# Mutations in a nanobody designed against a bacterial ATPase

The target was an ATPase from a Clostridiales bacterium, possibly a single domain of it.

Target sequence: MKVRKRNGSIQAFSIDKIRLTLECISDDLNQPLTGSDLSLLTEEIERKVIQTGKSIIDSAEIKKIVVEVLEKLGFKRIAKAYDEFDKSKY

Starting nanobody, numbered sequentially like the target: EVQLQASGGGLVQAGGSLRLSCAASRSIVSRADNGWYRQAPGKQRELVASITIDGSTNYPDSVKGRFAISRDNAENTVYLQMNSLKPEDTAVYYCNTEMDYEHEFWGQGTQVTVSS

Modelled complex:
């Protein structure tokens, strides 16, 4: 499975990249995710990404899946921060 | 809050060398894709070097063989070695870390000026 990024480039899907992002965001909010939380979240996220049946998935769709899983499992502050991150720039 | 600090720019004569550094505020360098970009006045920002998590590097033809990206995971820092500098390399250089497909961070630019 591949990911189409906003700039049009194509990259292999890696759940480990999403895991790192969740680690960083949760730490920044002083609501650190446990290893068990991260495993549960990443397993559910990866499952939903695969269930789309797509060979190439847009990065925006991955973002939507991550936010939905975070909200479903009760991590609403982290979901909001994940969703609103895209304005972080120089 | 990942913060990237770029440094090492300056004025150098053509044919000279500079090494740029990009220090990250947390331990992410080995777990993310990192890159260096440059932007000259009136031009779009362009990639000049990238290194993926697995260590694979990529360079455009304009700098290939002259620039080298590397990383030091213990210091959580990414480097750009620039050799055989030309006046056309004059630009503001930015480092970038991409954790996932929607989450990237940019350092403040560091000016590189290559005089003839």
């Amino acid at each position: 499975m591949k990911v189409r990024k906003r700039n049009g480039s194509i990259q292999a899907f890696s759940i480990d990249k999403i895991r790192l992002t969740l680690e960083c965001i949760s730490d920044d909010l002083n609501q650190p995710l446990t290893g068990s939380d991260l495993s549960l979240l990443t397993e559910e996220i990866e499952r939903k990404v695969i269930q789309t049946g797509k060979s190439i998935i847009d990065s925006a769709e991955i973002k939507k899946i991550v936010v939905e899983v975070l909200e479903k499992l009760g991590f609403k502050r982290i979901a909001k921060a994940y969703d609103e991150f895209d304005k972080s720039k120089y | 809050e990942v913060q990237l600090q770029a440094s090492g720019g300056g004025l150098v004569q053509a044919g000279g060398s500079l090494r740029l550094s990009c220090a990250a505020s947390r331990s992410i360098v080995s777990r993310a894709d990192n890159g260096w970009y440059r932007q000259a006045p009136g031009k779009q920002r362009e990639l000049v070097a990238s290194i993926t998590i697995d260590g694979s590097t990529n360079y455009p033809d304009s700098v290939k063989g002259r620039f080298a990206i590397s990383r030091d995971n213990a210091e959580n820092t990414v480097y750009l070695q620039m050799n055989s500098l030309k006046p056309e390399d004059t630009a503001v250089y930015y480092c970038n870390t991409e954790m996932d497909y929607e989450h990237e961070f940019w350092g403040q630019g560091t000016q590189v000026t290559v005089s003839s």

All structures and outcomes here were predicted rather than measured, and real binding may differ.

## 1. D100Y and E102D

Two acidic residues in the binder's CDR3 loop were replaced. Asp100 had rested against target Lys17, Ile18 and Thr21 and hydrogen-bonded to Thr21 and Tyr82, while Glu102 had contacted target Ser59 and Lys63 and formed a salt bridge with Arg6. The pair was predicted to be harmful and was dropped. Asp102 kept the salt bridge, but Tyr100 reached toward target Ile62 and Lys63, exchanging its predecessor's hydrogen bonds for bonds to the target backbone. The bulky ring may have fitted poorly, although neither mutation was tested alone.

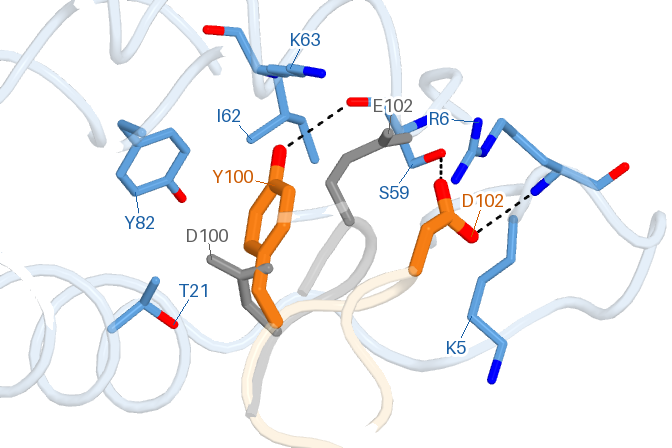
D100Y and E102D, with old side chains in gray, new ones in orange, and target residues including Arg6, Thr21 and Tyr82 in blue. The close-ups each come from a single predicted structure, whose polar contacts are dashed; some don't hold up in repeat predictions, and the text doesn't count them.

## 2. T52W

Binder Thr52, in CDR2, had no stable contact with the target. Tryptophan was predicted to be helpful, and this mutant became the parent. Trp52 lay against target Gln11, suggesting that the large indole spanned a gap that threonine could not. Salt bridges also appeared from binder Asp33 to target Lys5 and from binder Glu98 to target Lys17.

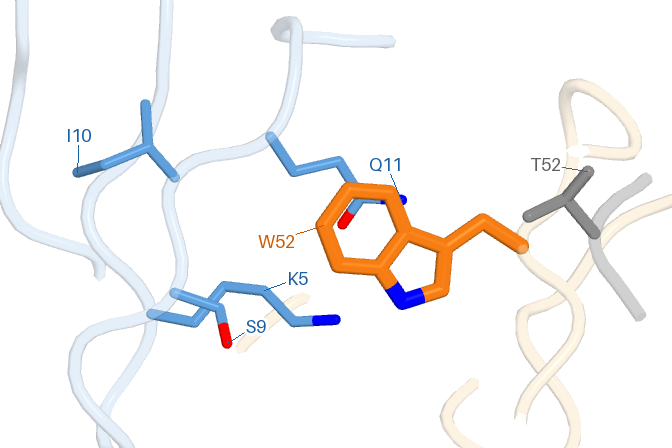
T52W with target Lys5, Ser9, Ile10 and Gln11.

## 3. R26F

In CDR1, binder Arg26 had touched target Cys24 and formed salt bridges with Asp27 and Asp28. Phenylalanine was predicted to be very harmful, so arginine stayed. The ring still met Cys24 but could not pair with the two acids, which probably contributed to the decline. The two salt bridges gained with T52W also disappeared.

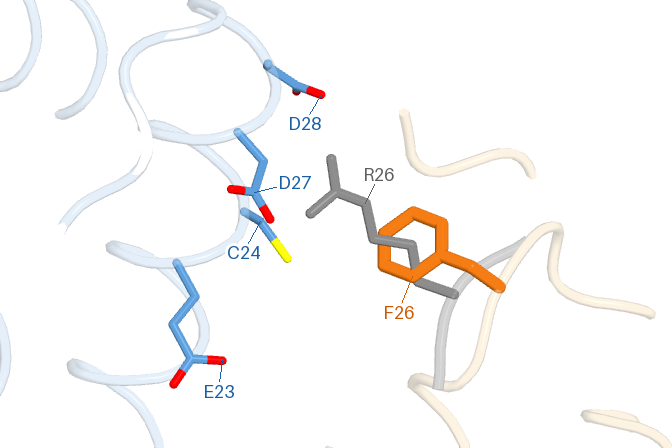
R26F with target Glu23, Cys24, Asp27 and Asp28.

## 4. R26Y

The same binder arginine, the partner of target Asp27 and Asp28, was changed to tyrosine. This was predicted to be harmful, though less so than phenylalanine, and was not kept. Tyr26 retained only the contact with target Cys24, but the rest of the interface held. Both aromatic mutants suggested that this acidic stretch of helix favored a positive charge.

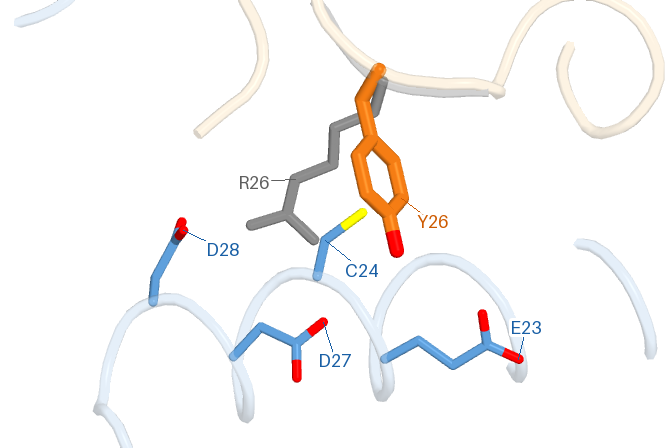
R26Y beside target Glu23, Cys24, Asp27 and Asp28.

## 5. E98Y

Binder Glu98, in CDR3, had formed salt bridges with target Lys5 and Lys17. Its replacement by tyrosine was predicted to be harmful, leaving the parent unchanged. Tyr98 contacted target Lys5 and Asn7 and hydrogen-bonded to the backbone of Arg6 and Asn7. These additions apparently did not compensate for removing a negative charge from a basic patch.

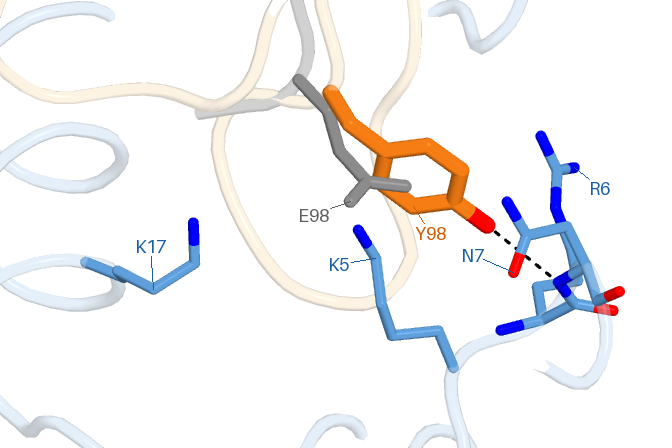
E98Y with target Lys5, Arg6, Asn7 and Lys17.

## 6. Y101W

Binder Tyr101, in CDR3, had sat among target Val3, Phe13, Lys17, Ser59 and Ile62 and hydrogen-bonded to the Ser14 backbone. The change to tryptophan was predicted to be helpful and was carried forward. Trp101 kept those neighbors, added packing against target Lys5, Ser14 and Ile18, and hydrogen-bonded instead to Gln11 and, through its own backbone, Arg6. The larger ring probably filled this partly hydrophobic pocket more completely.

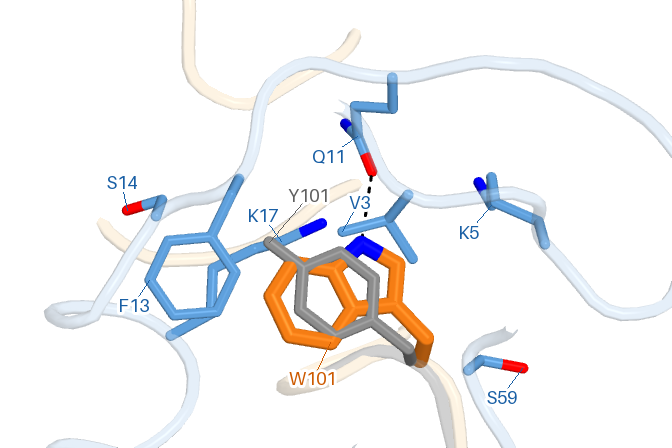
Y101W with target Val3, Lys5, Gln11, Phe13 and Lys17.

## 7. I53V and E102S

Binder Ile53, in CDR2, had leaned on target Lys17. Binder Glu102, in CDR3, had contacted target Arg6, Ser59 and Lys63, with hydrogen bonds to Ser59 and the Ala60 backbone. Shortening both was predicted to be helpful, and the double mutant became the parent. Val53 only grazed Lys17 and Ser102 touched only Lys63, while binder Arg31 gained a salt bridge to target Asp16. The sparser local contacts did not explain the gain, and neither mutation could be credited separately.

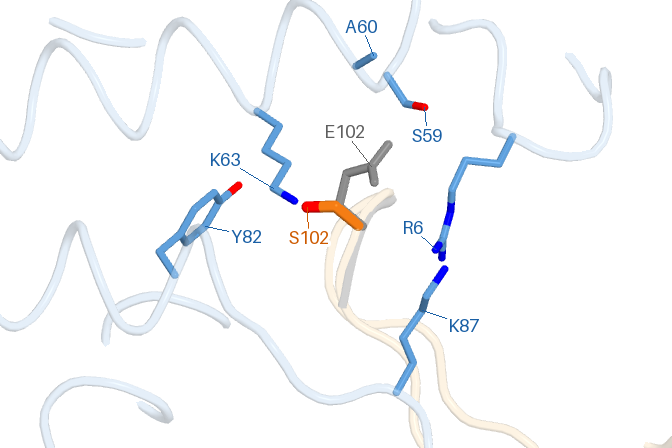
E102S with target Arg6, Ser59, Ala60 and Lys63.

## 8. D33Q

Binder Asp33, in CDR1, had paired with target Lys5 and Lys17 and hydrogen-bonded to Gln11. Glutamine was predicted to be strongly harmful and was discarded. Gln33 kept the hydrogen bond but lost both salt bridges, and binder Ile28 and Arg31 each lost a contact. A carboxylate between the two lysines appeared to supply an attraction that a neutral amide could not.

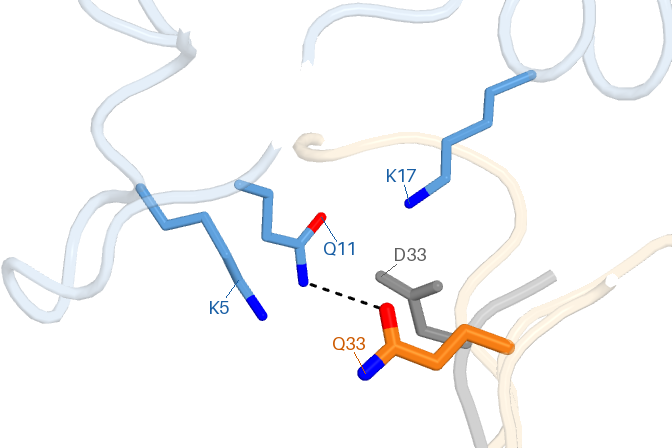
D33Q with target Lys5, Gln11 and Lys17.

## 9. D100E

This mutation added one methylene to binder Asp100, which had fitted against target Lys17, Ile18 and Thr21 and hydrogen-bonded to Thr21 and Tyr82. It was predicted to be very harmful, and the parent was retained. Glu100 engaged only Tyr82, and neighboring binder Trp101 lost its backbone hydrogen bond to target Arg6. Because the charge was unchanged, side-chain length was the likely problem.

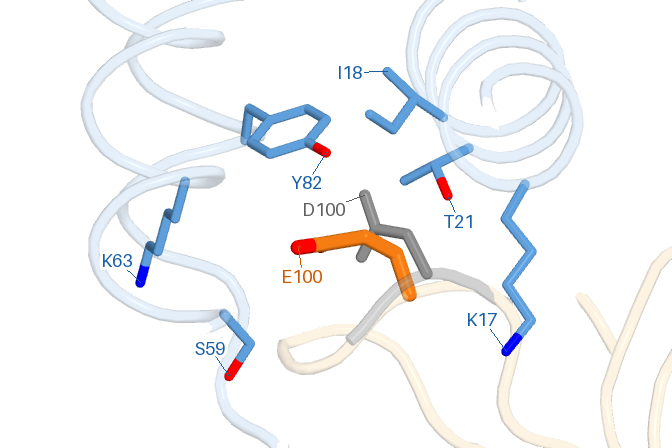
D100E with target Lys17, Ile18, Thr21 and Tyr82.

## 10. W101Y and S102D

Binder Trp101 had occupied the pocket around target Phe13, while binder Ser102 had touched target Lys63. Together, tyrosine and aspartate at these positions were predicted to be harmful and were not adopted. Asp102 formed salt bridges with target Arg6 and Lys63, but Tyr101 lacked the contacts with target Lys5, Gln11 and Ile18. Given the earlier Y101W result, the smaller ring plausibly contributed, while the effect of Asp102 remained unresolved.

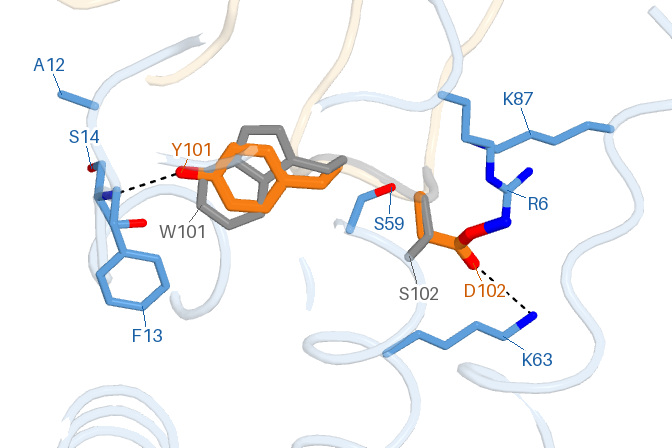
W101Y and S102D with target Arg6, Phe13, Ser14 and Lys63.

## 11. F105T

At the end of CDR3, binder Phe105 had rested on target Phe85. Threonine was predicted to be harmless but offered no advantage, so the parent stood. Thr105 made no lasting target contact, which suggested that the aromatic pairing contributed little.

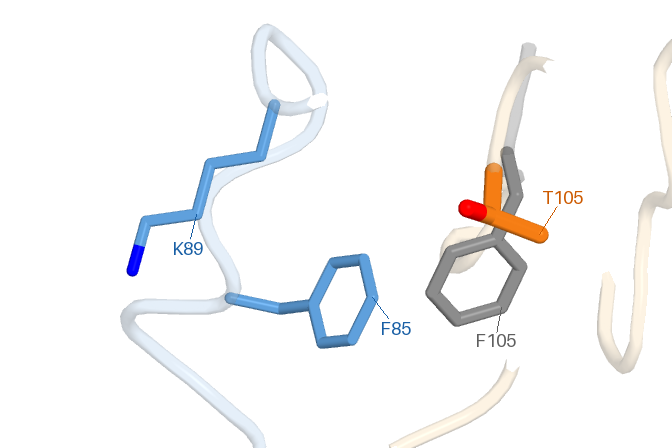
F105T with target Phe85 and Lys89.

## 12. H103L

Binder His103, in CDR3, had contacted target Thr21, Tyr82 and Phe85 and hydrogen-bonded to the Tyr82 backbone. Leucine, predicted to be harmful, was set aside. It kept Thr21 and Phe85 and reached target Ile25, but lost both interactions with Tyr82. The site seemed to prefer a ring able to both pack and hydrogen-bond over a purely nonpolar side chain.

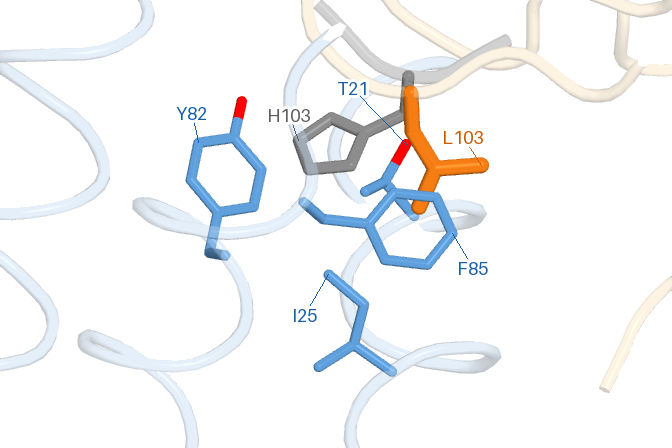
H103L with target Thr21, Ile25, Tyr82 and Phe85.

## 13. M99W

Binder Met99, in CDR3, had lain along a target helix at Leu20, Thr21 and Cys24. With tryptophan the prediction was essentially unchanged, and this harmless mutation was not retained. Trp99 covered the same residues, so the surface probably accepted either large hydrophobic side chain. Elsewhere, binder His103 gained contact with target Ile25, while binder Arg26 and Arg31 each lost a salt bridge.

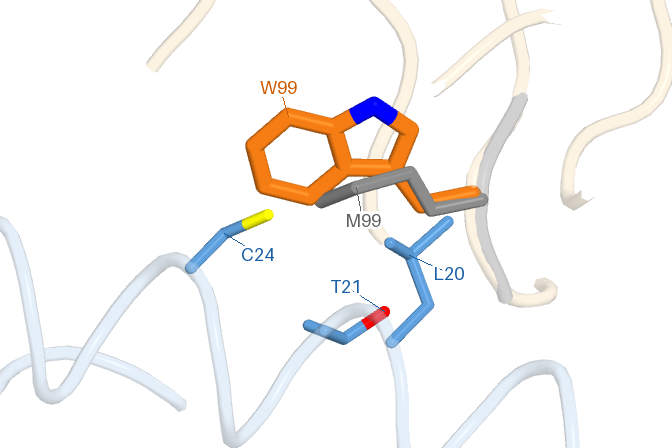
M99W with target Leu20, Thr21 and Cys24.

## 14. A32T

Binder Ala32, in CDR1, had only brushed target Leu20. Threonine was predicted to be harmless, with no gain to displace the parent. Thr32 remained just as marginal, which likely explained the tolerance, although binder Glu98 lost its salt bridge to target Arg6.

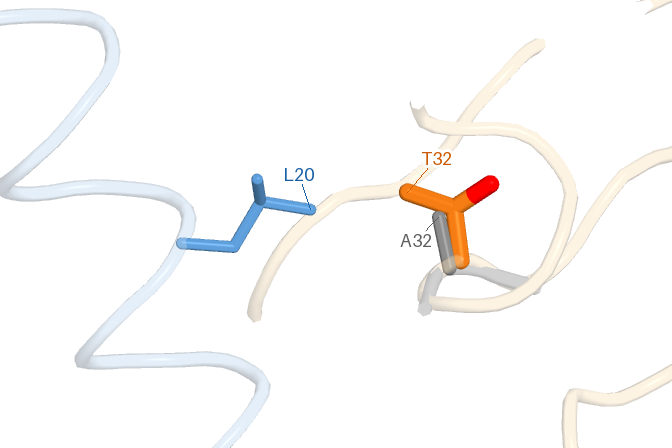
A32T with target Leu20.

## 15. D100T

Threonine replaced binder Asp100, the hydrogen-bond partner of target Thr21 and Tyr82. The mutation was predicted to be harmful and was dropped. Thr100 still touched target Ile18 and Thr21 but lost the hydrogen bonds and the contact with target Lys17. A small polar side chain apparently could not stand in for the carboxylate.

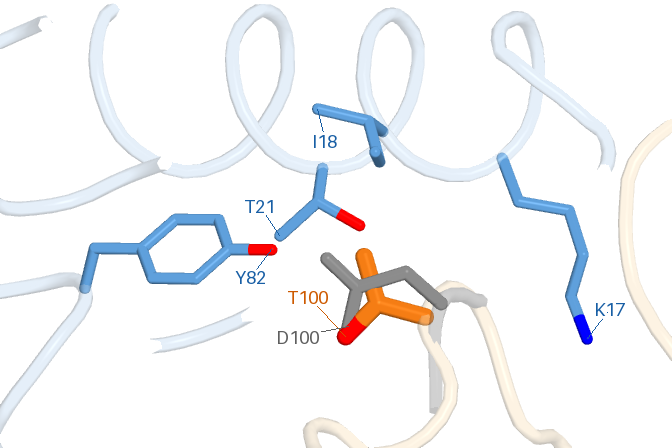
D100T with target Lys17, Ile18, Thr21 and Tyr82.

## 16. D100E and S102L

Binder Asp100 had bonded to target Thr21 and Tyr82, and binder Ser102 had touched only target Lys63. Glutamate and leucine in their places were predicted to be strongly harmful, and neither was kept. Leu102 added contacts with target Arg6 and Ser59. Glu100 stayed against the target helix this time but again lacked the hydrogen bonds to Thr21. Since D100E alone had fared similarly, it was the probable cause.

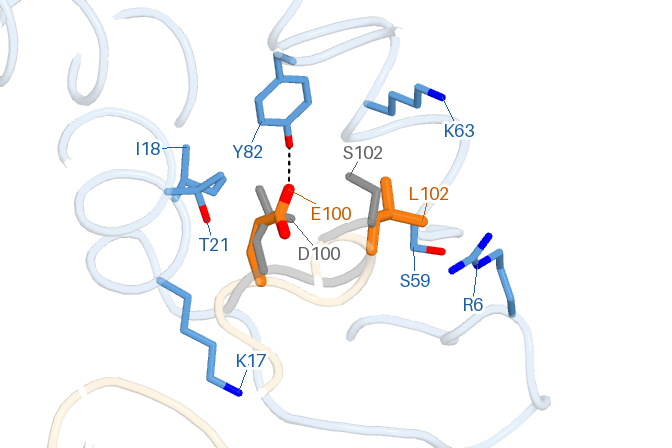
D100E and S102L with target Arg6, Thr21, Ser59, Lys63 and Tyr82.

## 17. W101F

Binder Trp101 had packed extensively around target Phe13 and hydrogen-bonded to target Arg6 and Gln11. Phenylalanine was predicted to be very harmful, so tryptophan remained. Phe101 touched only target Val3, Phe13 and Ile62 and formed no hydrogen bonds, and several salt bridges elsewhere disappeared. Taken with the tyrosine variants, this suggested that both ring size and hydrogen bonding mattered.

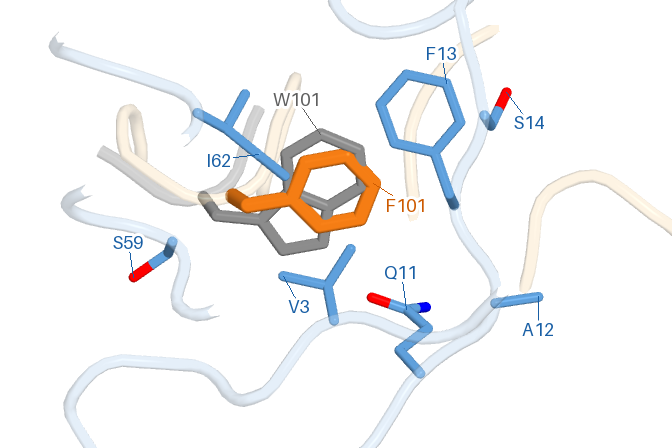
W101F with target Val3, Gln11, Phe13 and Ile62.

## Final design and target preferences

The best design carried T52W, I53V, Y101W and E102S. It was predicted to be far better than the starting nanobody, and its interface was modelled with confidence.

Final sequence: EVQLQASGGGLVQAGGSLRLSCAASRSIVSRADNGWYRQAPGKQRELVASIWVDGSTNYPDSVKGRFAISRDNAENTVYLQMNSLKPEDTAVYYCNTEMDWSHEFWGQGTQVTVSS

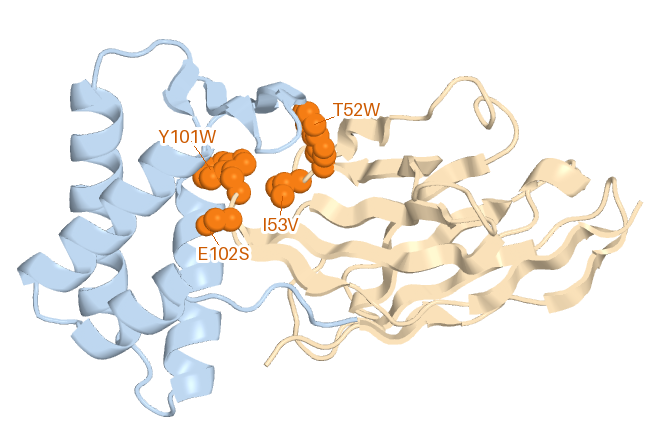
The final complex, with the target in pale blue, the binder in pale orange and the side chains that differ from the start as orange spheres.

The predictions favored an interface centered on the binder's CDR3: tryptophan at 101 to fill the pocket around target Phe13, aspartate at 100 to bond with target Thr21 and Tyr82, and histidine at 103 to reach the Tyr82 backbone. Around this core they favored complementary charges, with binder Asp33 and Glu98 facing the basic patch at target Lys5, and binder Arg26 facing target Asp27 and Asp28. Tryptophan at binder position 52 added packing, whereas Val53 and Ser102 were supported only as a pair.

Binder positions 32, 99 and 105 tolerated the substitutions tried. The predictions argued against neutralizing positions 26, 33 or 98, shrinking the ring at 101, placing leucine at 103, or replacing Asp100, even with glutamate.